An arginine at the end of a helix sits at the centre of this site, with aromatic side chains beside it and acidic ones around them. It belongs to the target, a DUF721 domain-containing protein from an unclassified member of the Parcubacteria group.

Target sequence: MQGISGILKSTFNKRSVLSKQVQSGMIVEFVNELIHEYWGKKGAEQAKAKFIKNKILTIFTVNAGMSQEIKFKQNKILETVNTRFDERVLNQLKIVAGGIDKGDDIP

Starting antibody Fv: VH: EVQLQQSGAELVKPGASVKLSCKASGYTSKFQIIHWVKQRPGRGLEWIGRIFTALGTTKYNLKFKSKATLTVDKPSSTAYMQLSSLTSEDSAVYYCARDHLTTIVEFAYWGQGTTLTVSS VL: QAVVTQESALTTSPGETVTLTCRSSTGAVTTSNYANWVQEKPRHLFTGLIGGTSDRVPGVPARFSGSLIGNKAALTITGAQTEDEAIYFCALLYNSQYVFGGGTKLTVL

In silico complex, binder last:
């Protein structure tokens, strides 16, 4: 059975995981706001950041054309995110054409 | 248009605390960064610190970490700087400045400044 | 602690190209210093011009450009106008902290 030290570590780890989930959600939301600011309402309909895994943010797009637009901006997007969150929270973008309609249930 | 409206001039006694405000209007985003800057005549500009409004996370100039506390009220789009244990060295004009969302310009938009006078 | 140094004053004429510089006491200025340029006009009117070395705020006139020249950050005004008479500050990032230069008073005659 866990002692008092084990209980504190378990509670801390639970809060740390929840904090990282909140931060990841905010990074996704921020990138979607950047997409809207760069490419307007049309861009927000044609591209969606969905999730982060291992500091890789996955963005789904409607077609190769929108994917190319985001690829041209990828270094600026990464720099803007990483300077704003005061640490390197993203290492790269993964851009997937043709997947935007797959919904939010993709982990 | 982006505008930053700062609170009015303050006259305070040494040892007191003061809380200065900076309200953003026009285009706003919860992902903005608000910087605070001190200007004294003949001494140029000193960066005090910044706050990331989405998370409330802060970075401080080490010279100000025990002097200044930065906070934000997200619903009102208002950033605050509290200055504690005031001395005459704290008499200055204090500015807030906001970053530009889609570039890496940190000091894009500025408030009009708040004059703080600390007199004995 | 890092010291950021700018020319104290420069004079130019309308239509001329002028370059203001921003030197770091710690060595060469690089893109990792995220150089910002800010204009101060009379009555404490501050306007951001440039950040990240060369990114211009939308709406800032195209005659303003940022770059690295040698070991310094540089603000170049191509075709200076009388309204460009102002004090120009640079700021450099060191270990998550910004340091401002002393400012350059630009006179346009």
């Amino acid at each position: 059975m866990q002692g008092i030290s084990g209980i504190l570590k378990s509670t801390f780890n639970k809060r740390s995981v929840l904090s990282k989930q909140v931060q990841s959600g905010m990074i996704v939301e921020f990138v979607n706001e950047l997409i809207h600011e760069y490419w307007g309402k049309k861009g927000a309909e044609q591209a969606k950041a969905k999730f982060i895994k291992n500091k890789i943010l996955t963005i789904f797009t409607v077609n190769a054309g929108m994917s190319q637009e985001i690829k041209f901006k990828q270094n600026k997007i990464l720099e803007t995110v990483n300077t704003r969150f005061d640490e390197r929270v993203l290492n790269q973008l993964k851009i997937v054409a043709g997947g935007i309609d797959k919904g939010d249930d993709i982990p | 248009e982006v505008q930053l409206q700062q609170s009015g001039a303050e006259l305070v006694k040494p040892g007191a605390s003061v809380k200065l405000s900076c309200k953003a209007s026009g285009y706003t985003s919860k992902f903005q960064i608000i910087h605070w800057v001190k200007q004294r005549p003949g001494r140029g500009l000193e960066w005090i610190g910044r706050i990331f409004t989405a998370l409330g996370t802060t970075k401080y100039n080490l010279k100000f970490k025990s002097k200044a506390t930065l906070t934000v009220d997200k619903p009102s789009s208002t950033a605050y700087m509290q200055l504690s244990s005031l001395t005459s060295e704290d008499s200055a004009v204090y500015y807030c400045a906001r970053d530009h969302l889609t570039t890496i310009v940190e000091f894009a938009y500025w408030g009009q400044g708040t004059t703080l006078t600390v007199s004995s | 602690q890092a010291v950021v140094t700018q020319e104290s004053a420069l004079t130019t004429s309308p239509g001329e190209t002028v370059t203001l510089t921003c030197r770091s006491s710690t060595g060469a200025v690089t893109t990792s210093n995220y150089a910002n340029w800010v204009q101060e006009k009379p009555r404490h009117l501050f306007t951001g011009l440039i950040g990240g070395t060369s990114d211009r705020v939308p709406g800032v006139p195209a005659r303003f450009s940022g770059s690295l020249i040698g070991n310094k950050a540089a603000l170049t005004i191509t075709g200076a106008q009388t309204e460009d008479e102002a004090i120009y500050f640079c700021a450099l990032l060191y270990n998550s902290q910004y340091v401002f230069g002393g400012g350059t008073k630009l006179t346009v005659l």

Each chain is numbered sequentially, and residues without a chain label are the target's. All structures and outcomes here come from a model's assessment of the interface, with nothing measured in the laboratory.

At the start, that arginine, R84, pairs with heavy-chain D99. Heavy-chain F31 lies along the helix carrying M26, E29, F30 and E33, while the light chain reaches K76, E79 and T83.

Introduced into the binder in the first step, light-chain D to Y at position 55 gives a lower predicted affinity. The aspartate forms a salt bridge with K76, whereas the tyrosine only rests against it. Packing seems a poor replacement for the charge pair, and the starting design stays.

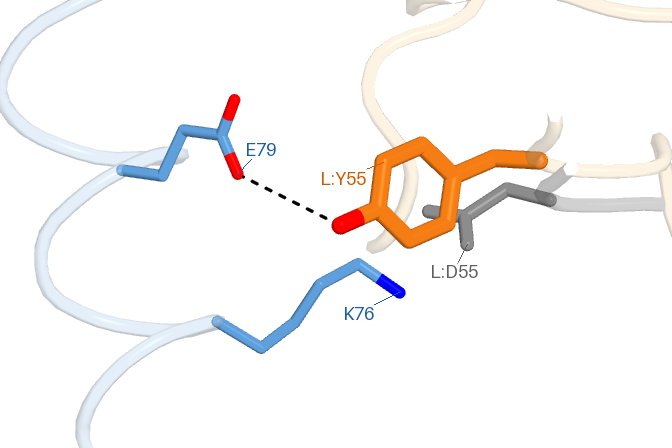
Light-chain D to Y at position 55, with the old side chain gray, the new one orange and target K76 and E79 blue. Here and below, any dashes link polar atoms that lie close in one sampled model; the description keeps to bonds found in a majority of the models.

The binder bearing heavy-chain K to R at position 30, I to V at 33 and I to L at 104 is predicted to stick better than the starting design. Each position keeps its role: a salt bridge to E29, packing against R84 and packing against E79, respectively. The contacts therefore do not explain the gain. All three substitutions are carried forward.

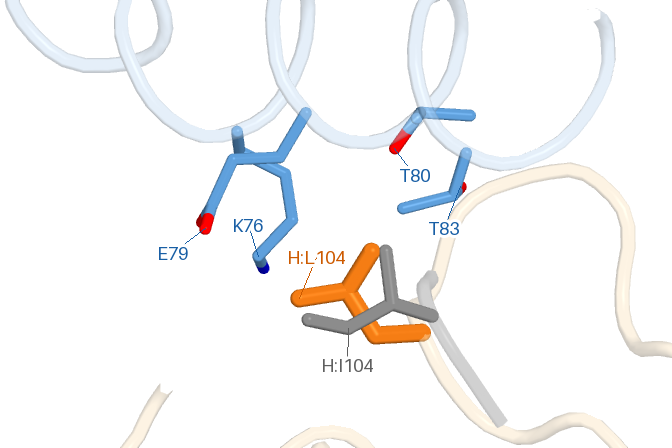
Heavy-chain I to L at position 104 near target E79 and T83, with the old binder overlaid on the new pose.

The effect of heavy-chain S to A at position 29 and T to V at 102, with light-chain Y to F at 34, on predicted binding is strongly negative. Each substitution removes a hydroxyl. Heavy-chain V102 keeps the backbone hydrogen bond to Y38, but the other two positions lose their hydrogen bonds to E33 and E79, a likely source of the cost.

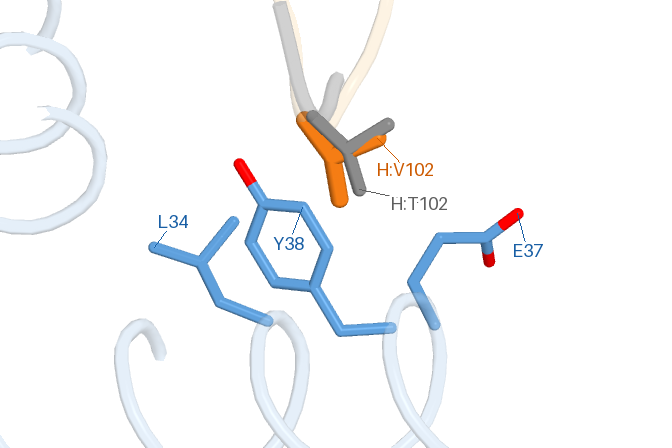
Heavy-chain T to V at position 102 beside target L34, E37 and Y38.

Introduced together, heavy-chain R to Q at position 30, R to D at 50 and F to M at 52, plus light-chain D to Y at 55, give a severely compromised predicted affinity. The E29 salt bridge becomes a hydrogen bond, the K76 bridge disappears, and the methionine misses F85. The binder also shifts, with heavy-chain D50 now pairing with R15, so blame is hard to assign.

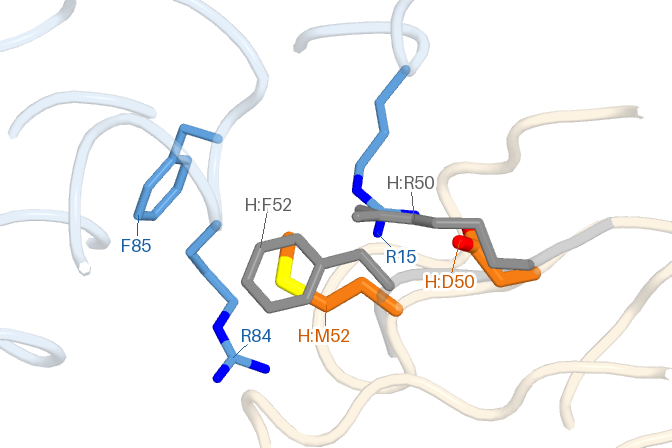
Heavy-chain R to D at position 50 and F to M at 52 near target R15, R84 and F85, with the old binder overlaid.

With heavy-chain L to N at position 104, the binder is expected to stick far worse than the best design so far. Asparagine hydrogen-bonds to E79 where leucine lies against it, and heavy-chain R50 and light-chain Y34 both lose touch with T83. Nonpolar contact appears to be worth more here than a polar bond.

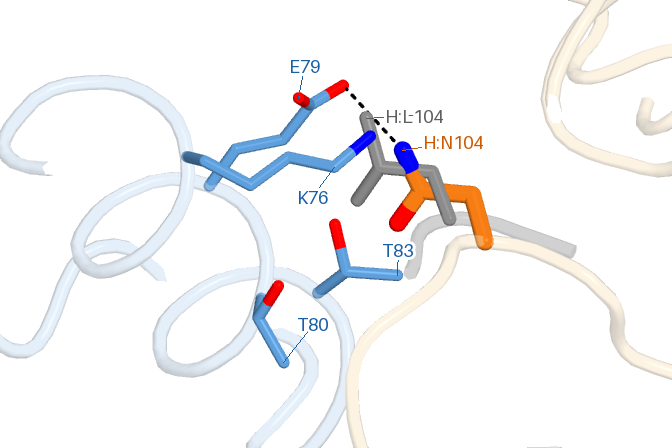
Heavy-chain L to N at position 104 among target K76, E79, T80 and T83.

The effect of light-chain L to K at position 93 on computed binding is positive. Leucine has no lasting contact with the target, while lysine reaches the loop residue D86 and forms a salt bridge. This new pair probably accounts for the gain, and the lysine is kept.

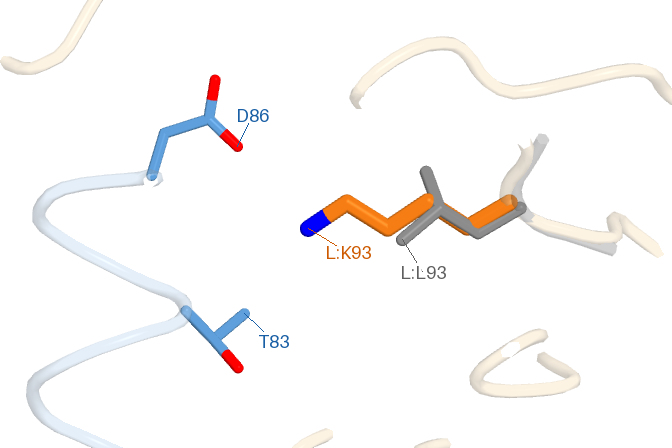
Light-chain L to K at position 93 near target T83 and D86.

In the next step, heavy-chain R to H at position 30, H to W at 100 and T to M at 102 give a much lower predicted affinity. The first gives up the E29 salt bridge, the second a backbone hydrogen bond to R84, and the third its packing against L34 and Y38. Any of these losses could contribute.

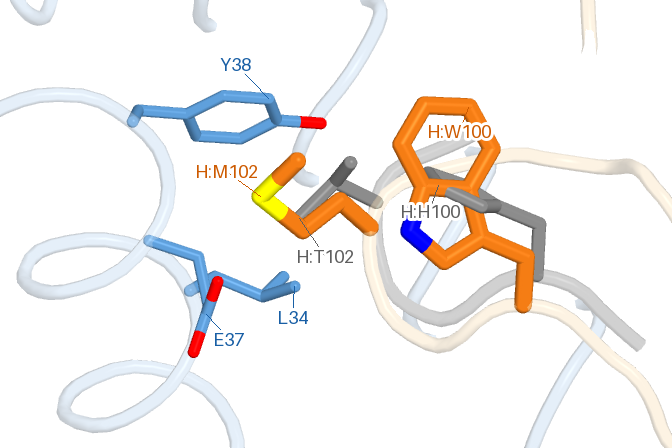
Heavy-chain T to M at position 102 and H to W at 100, with target L34, E37 and Y38.

The binder bearing heavy-chain S to H at position 29, F to Y at 31 and R to K at 50 is modelled to stick about as well as the best design so far. Tyrosine adds a hydrogen bond to E29 and lysine pairs with D86, but histidine drops the bond to E33, and heavy-chain K59 loses its own D86 bridge. Gains and losses may cancel, and the set is not kept.

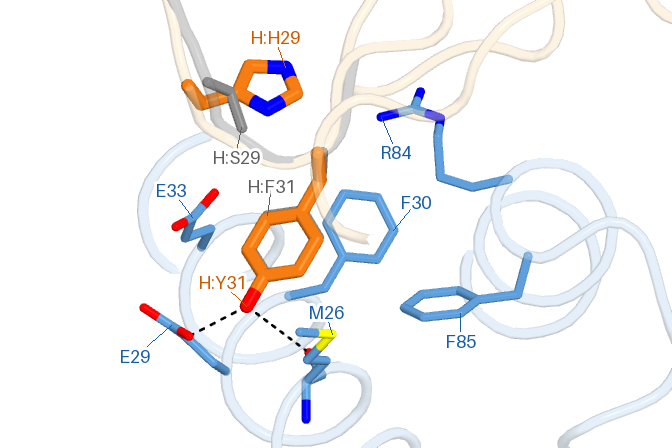
Heavy-chain F to Y at position 31 and S to H at 29 near target E29, F30 and E33.

The effect of heavy-chain R to L at position 30, D to E at 99 and L to K at 104 on predicted binding is negative. Lysine gains a salt bridge with E79 while still lying against it. That apparently fails to offset the bridges to E29 and R84 lost at the other two positions.

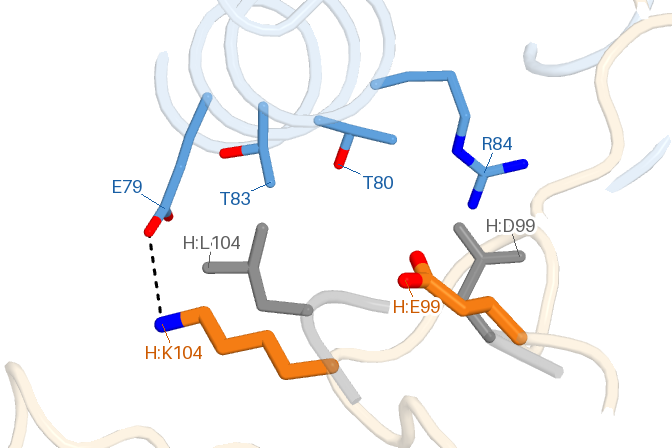
Heavy-chain L to K at position 104 and D to E at 99 near target E79, T83 and R84.

Introduced alone, heavy-chain L to R at position 104 gives a sharply reduced predicted affinity. Arginine touches E79 without forming a salt bridge, while heavy-chain V33 loses its packing against R84 and light-chain Y34 its packing against E79. A large charged group with no partner may disturb the surrounding fit.

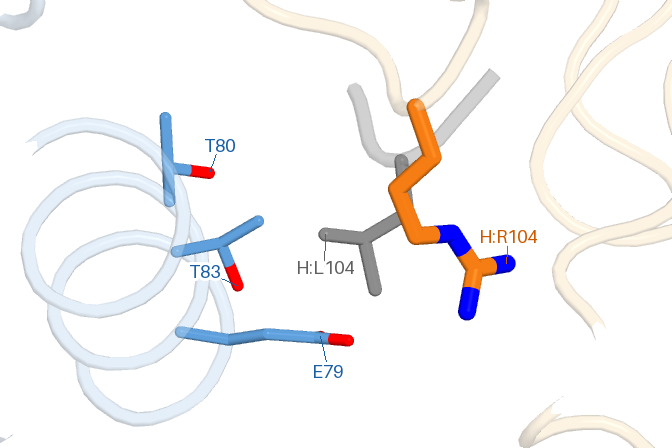
Heavy-chain L to R at position 104 beside target E79, T80 and T83.

The binder bearing heavy-chain R to K at position 30, Q to D at 32 and L to N at 104, with light-chain K to L at 93, is predicted to stick far worse than the best design so far. Its placement on the target is too uncertain for contacts to be read. The result does agree with the earlier single substitutions at heavy-chain 104 and light-chain 93.

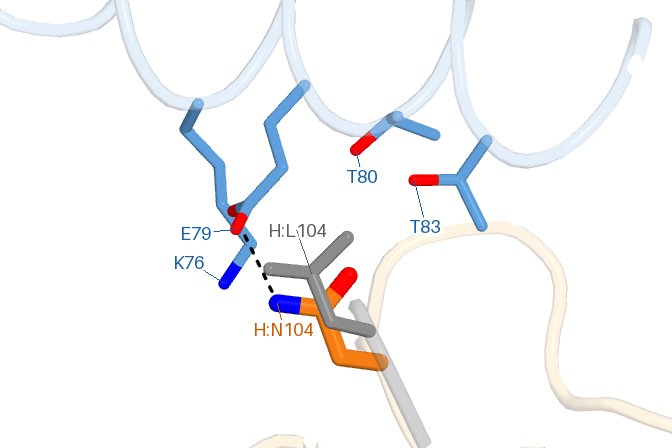
Heavy-chain L to N at position 104, with target K76, E79, T80 and T83.

The effect of heavy-chain S to K at position 29, R to N at 30, F to W at 52 and L to W at 101 on modelled binding is strongly negative. A salt bridge to E33 appears as the one to E29 goes. Heavy-chain W52 still meets R84 and F85, but heavy-chain W101 loses E37 and the backbone bond to R84, perhaps because of its bulk.

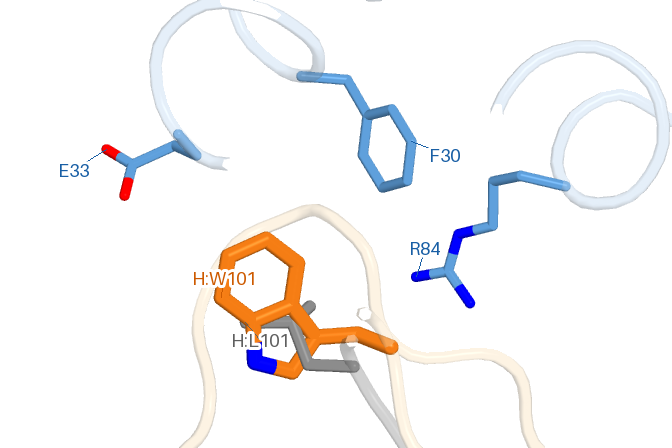
Heavy-chain L to W at position 101 near target F30, E33 and R84, with the old binder overlaid.

Introduced into the binder, heavy-chain Y to R at position 27 leaves predicted affinity roughly conserved. A hydrogen bond to E37 becomes a salt bridge, which suggests that either polar partner serves. The tyrosine stays.

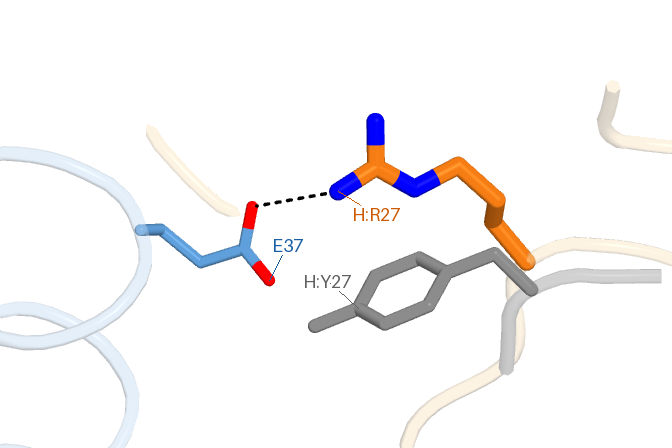
Heavy-chain Y to R at position 27 beside target E37, with the old binder overlaid.

With heavy-chain R to G at position 30, F to L at 31, A to V at 54 and L to I at 101, the binder is expected to stick far worse than the best design so far. Glycine cannot pair with E29, leucine no longer covers M26 and E29, and nearby hydrogen bonds to E33 and E37 vanish. Contacts change less at the other two positions, so the damage plausibly lies in the first heavy-chain loop.

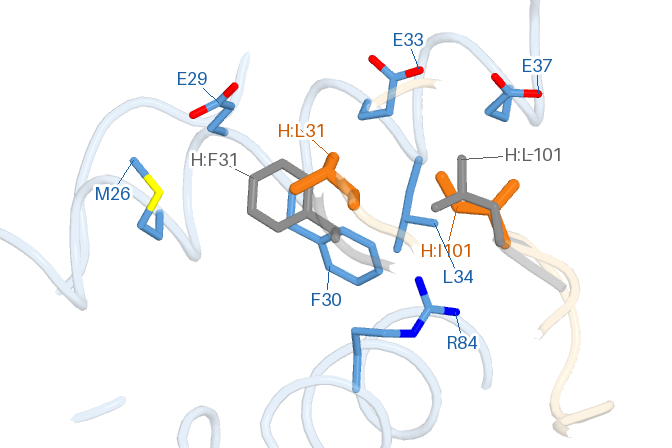
Heavy-chain L to I at position 101 and F to L at 31 near target M26, F30, E33 and R84.

The effect of heavy-chain F to Y at position 31, D to T at 99 and V to A at 105, with light-chain Q to V at 97, on predicted binding is positive. Tyrosine adds a hydrogen bond to E29 and packing against E33 and F85. Threonine rests against R84 in place of the salt bridge, and the other two positions make no stable contact. The tyrosine may contribute, but no step isolates it. All four substitutions are kept.

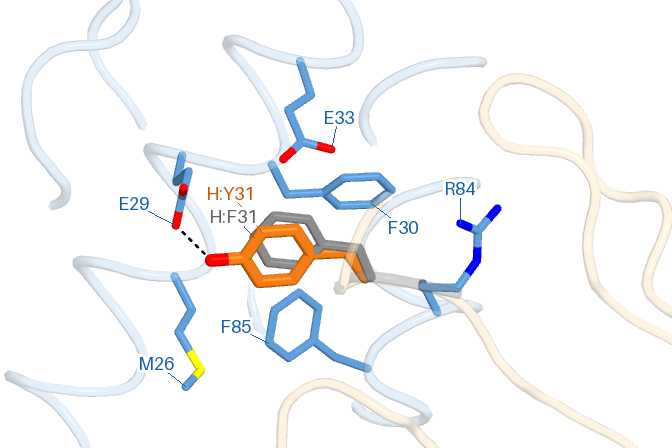
Heavy-chain F to Y at position 31 among target M26, E29, F30, E33, R84 and F85.

Introduced together, heavy-chain R to K at position 30, Y to F at 31 and T to P at 99, plus light-chain K to L at 93, give a much weaker predicted affinity. Heavy-chain K30 still pairs with E29, but the tyrosine's extra contacts go and proline hardly reaches R84. D86 also loses its salt bridges to both light-chain 93 and heavy-chain R50, which probably adds to the cost.

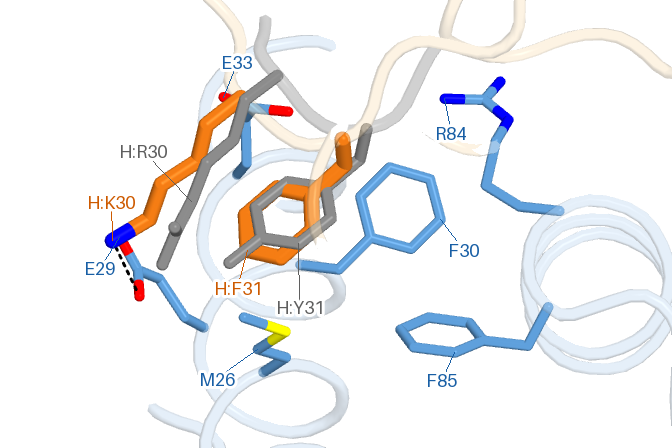
Heavy-chain Y to F at position 31 and R to K at 30 near target E29, E33 and F85.

The best design overall comes from the fifteenth step and is predicted, with a confidently modelled interface, to bind far better than the start. It carries heavy-chain R30, Y31, V33, T99, L104 and A105, with light-chain K93 and V97.

Final design: VH: EVQLQQSGAELVKPGASVKLSCKASGYTSRYQVIHWVKQRPGRGLEWIGRIFTALGTTKYNLKFKSKATLTVDKPSSTAYMQLSSLTSEDSAVYYCARTHLTTLAEFAYWGQGTTLTVSS VL: QAVVTQESALTTSPGETVTLTCRSSTGAVTTSNYANWVQEKPRHLFTGLIGGTSDRVPGVPARFSGSLIGNKAALTITGAQTEDEAIYFCALKYNSVYVFGGGTKLTVL

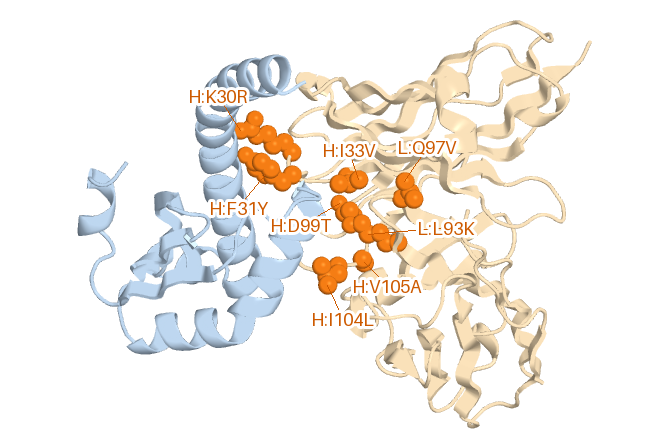
The final complex, with the target pale blue, the binder pale orange and side chains that differ from the start as orange spheres.

The predictions favor a packed centre ringed by complementary charges. At the centre, an aromatic residue at heavy-chain 31 covers the helix from M26 to E33, heavy-chain F52 and L55 meet F85, and heavy-chain L101 and T102 lie against F30, L34, E37 and Y38. R84 is held by packing and by backbone hydrogen bonds from heavy-chain 31, 100 and 101, and the best design does without a salt bridge to it.

Single substitutions give the firmest guidance: lysine at light-chain 93 for D86, aspartate at light-chain 55 for K76, and an aliphatic side chain such as leucine at heavy-chain 104 against E79 and T83. Heavy-chain 27 accepts tyrosine or arginine. Combined steps suggest keeping a positive charge at heavy-chain 30 for E29 and at heavy-chain 50 for D86, and hydroxyls at heavy-chain 29 and light-chain 34 for E33 and E79.

The predictions disfavor asparagine or arginine at heavy-chain 104, despite the nearby glutamate, and tyrosine at light-chain 55. With less certainty, they also argue against shrinking heavy-chain 31 or putting bulkier side chains at heavy-chain 100 to 102.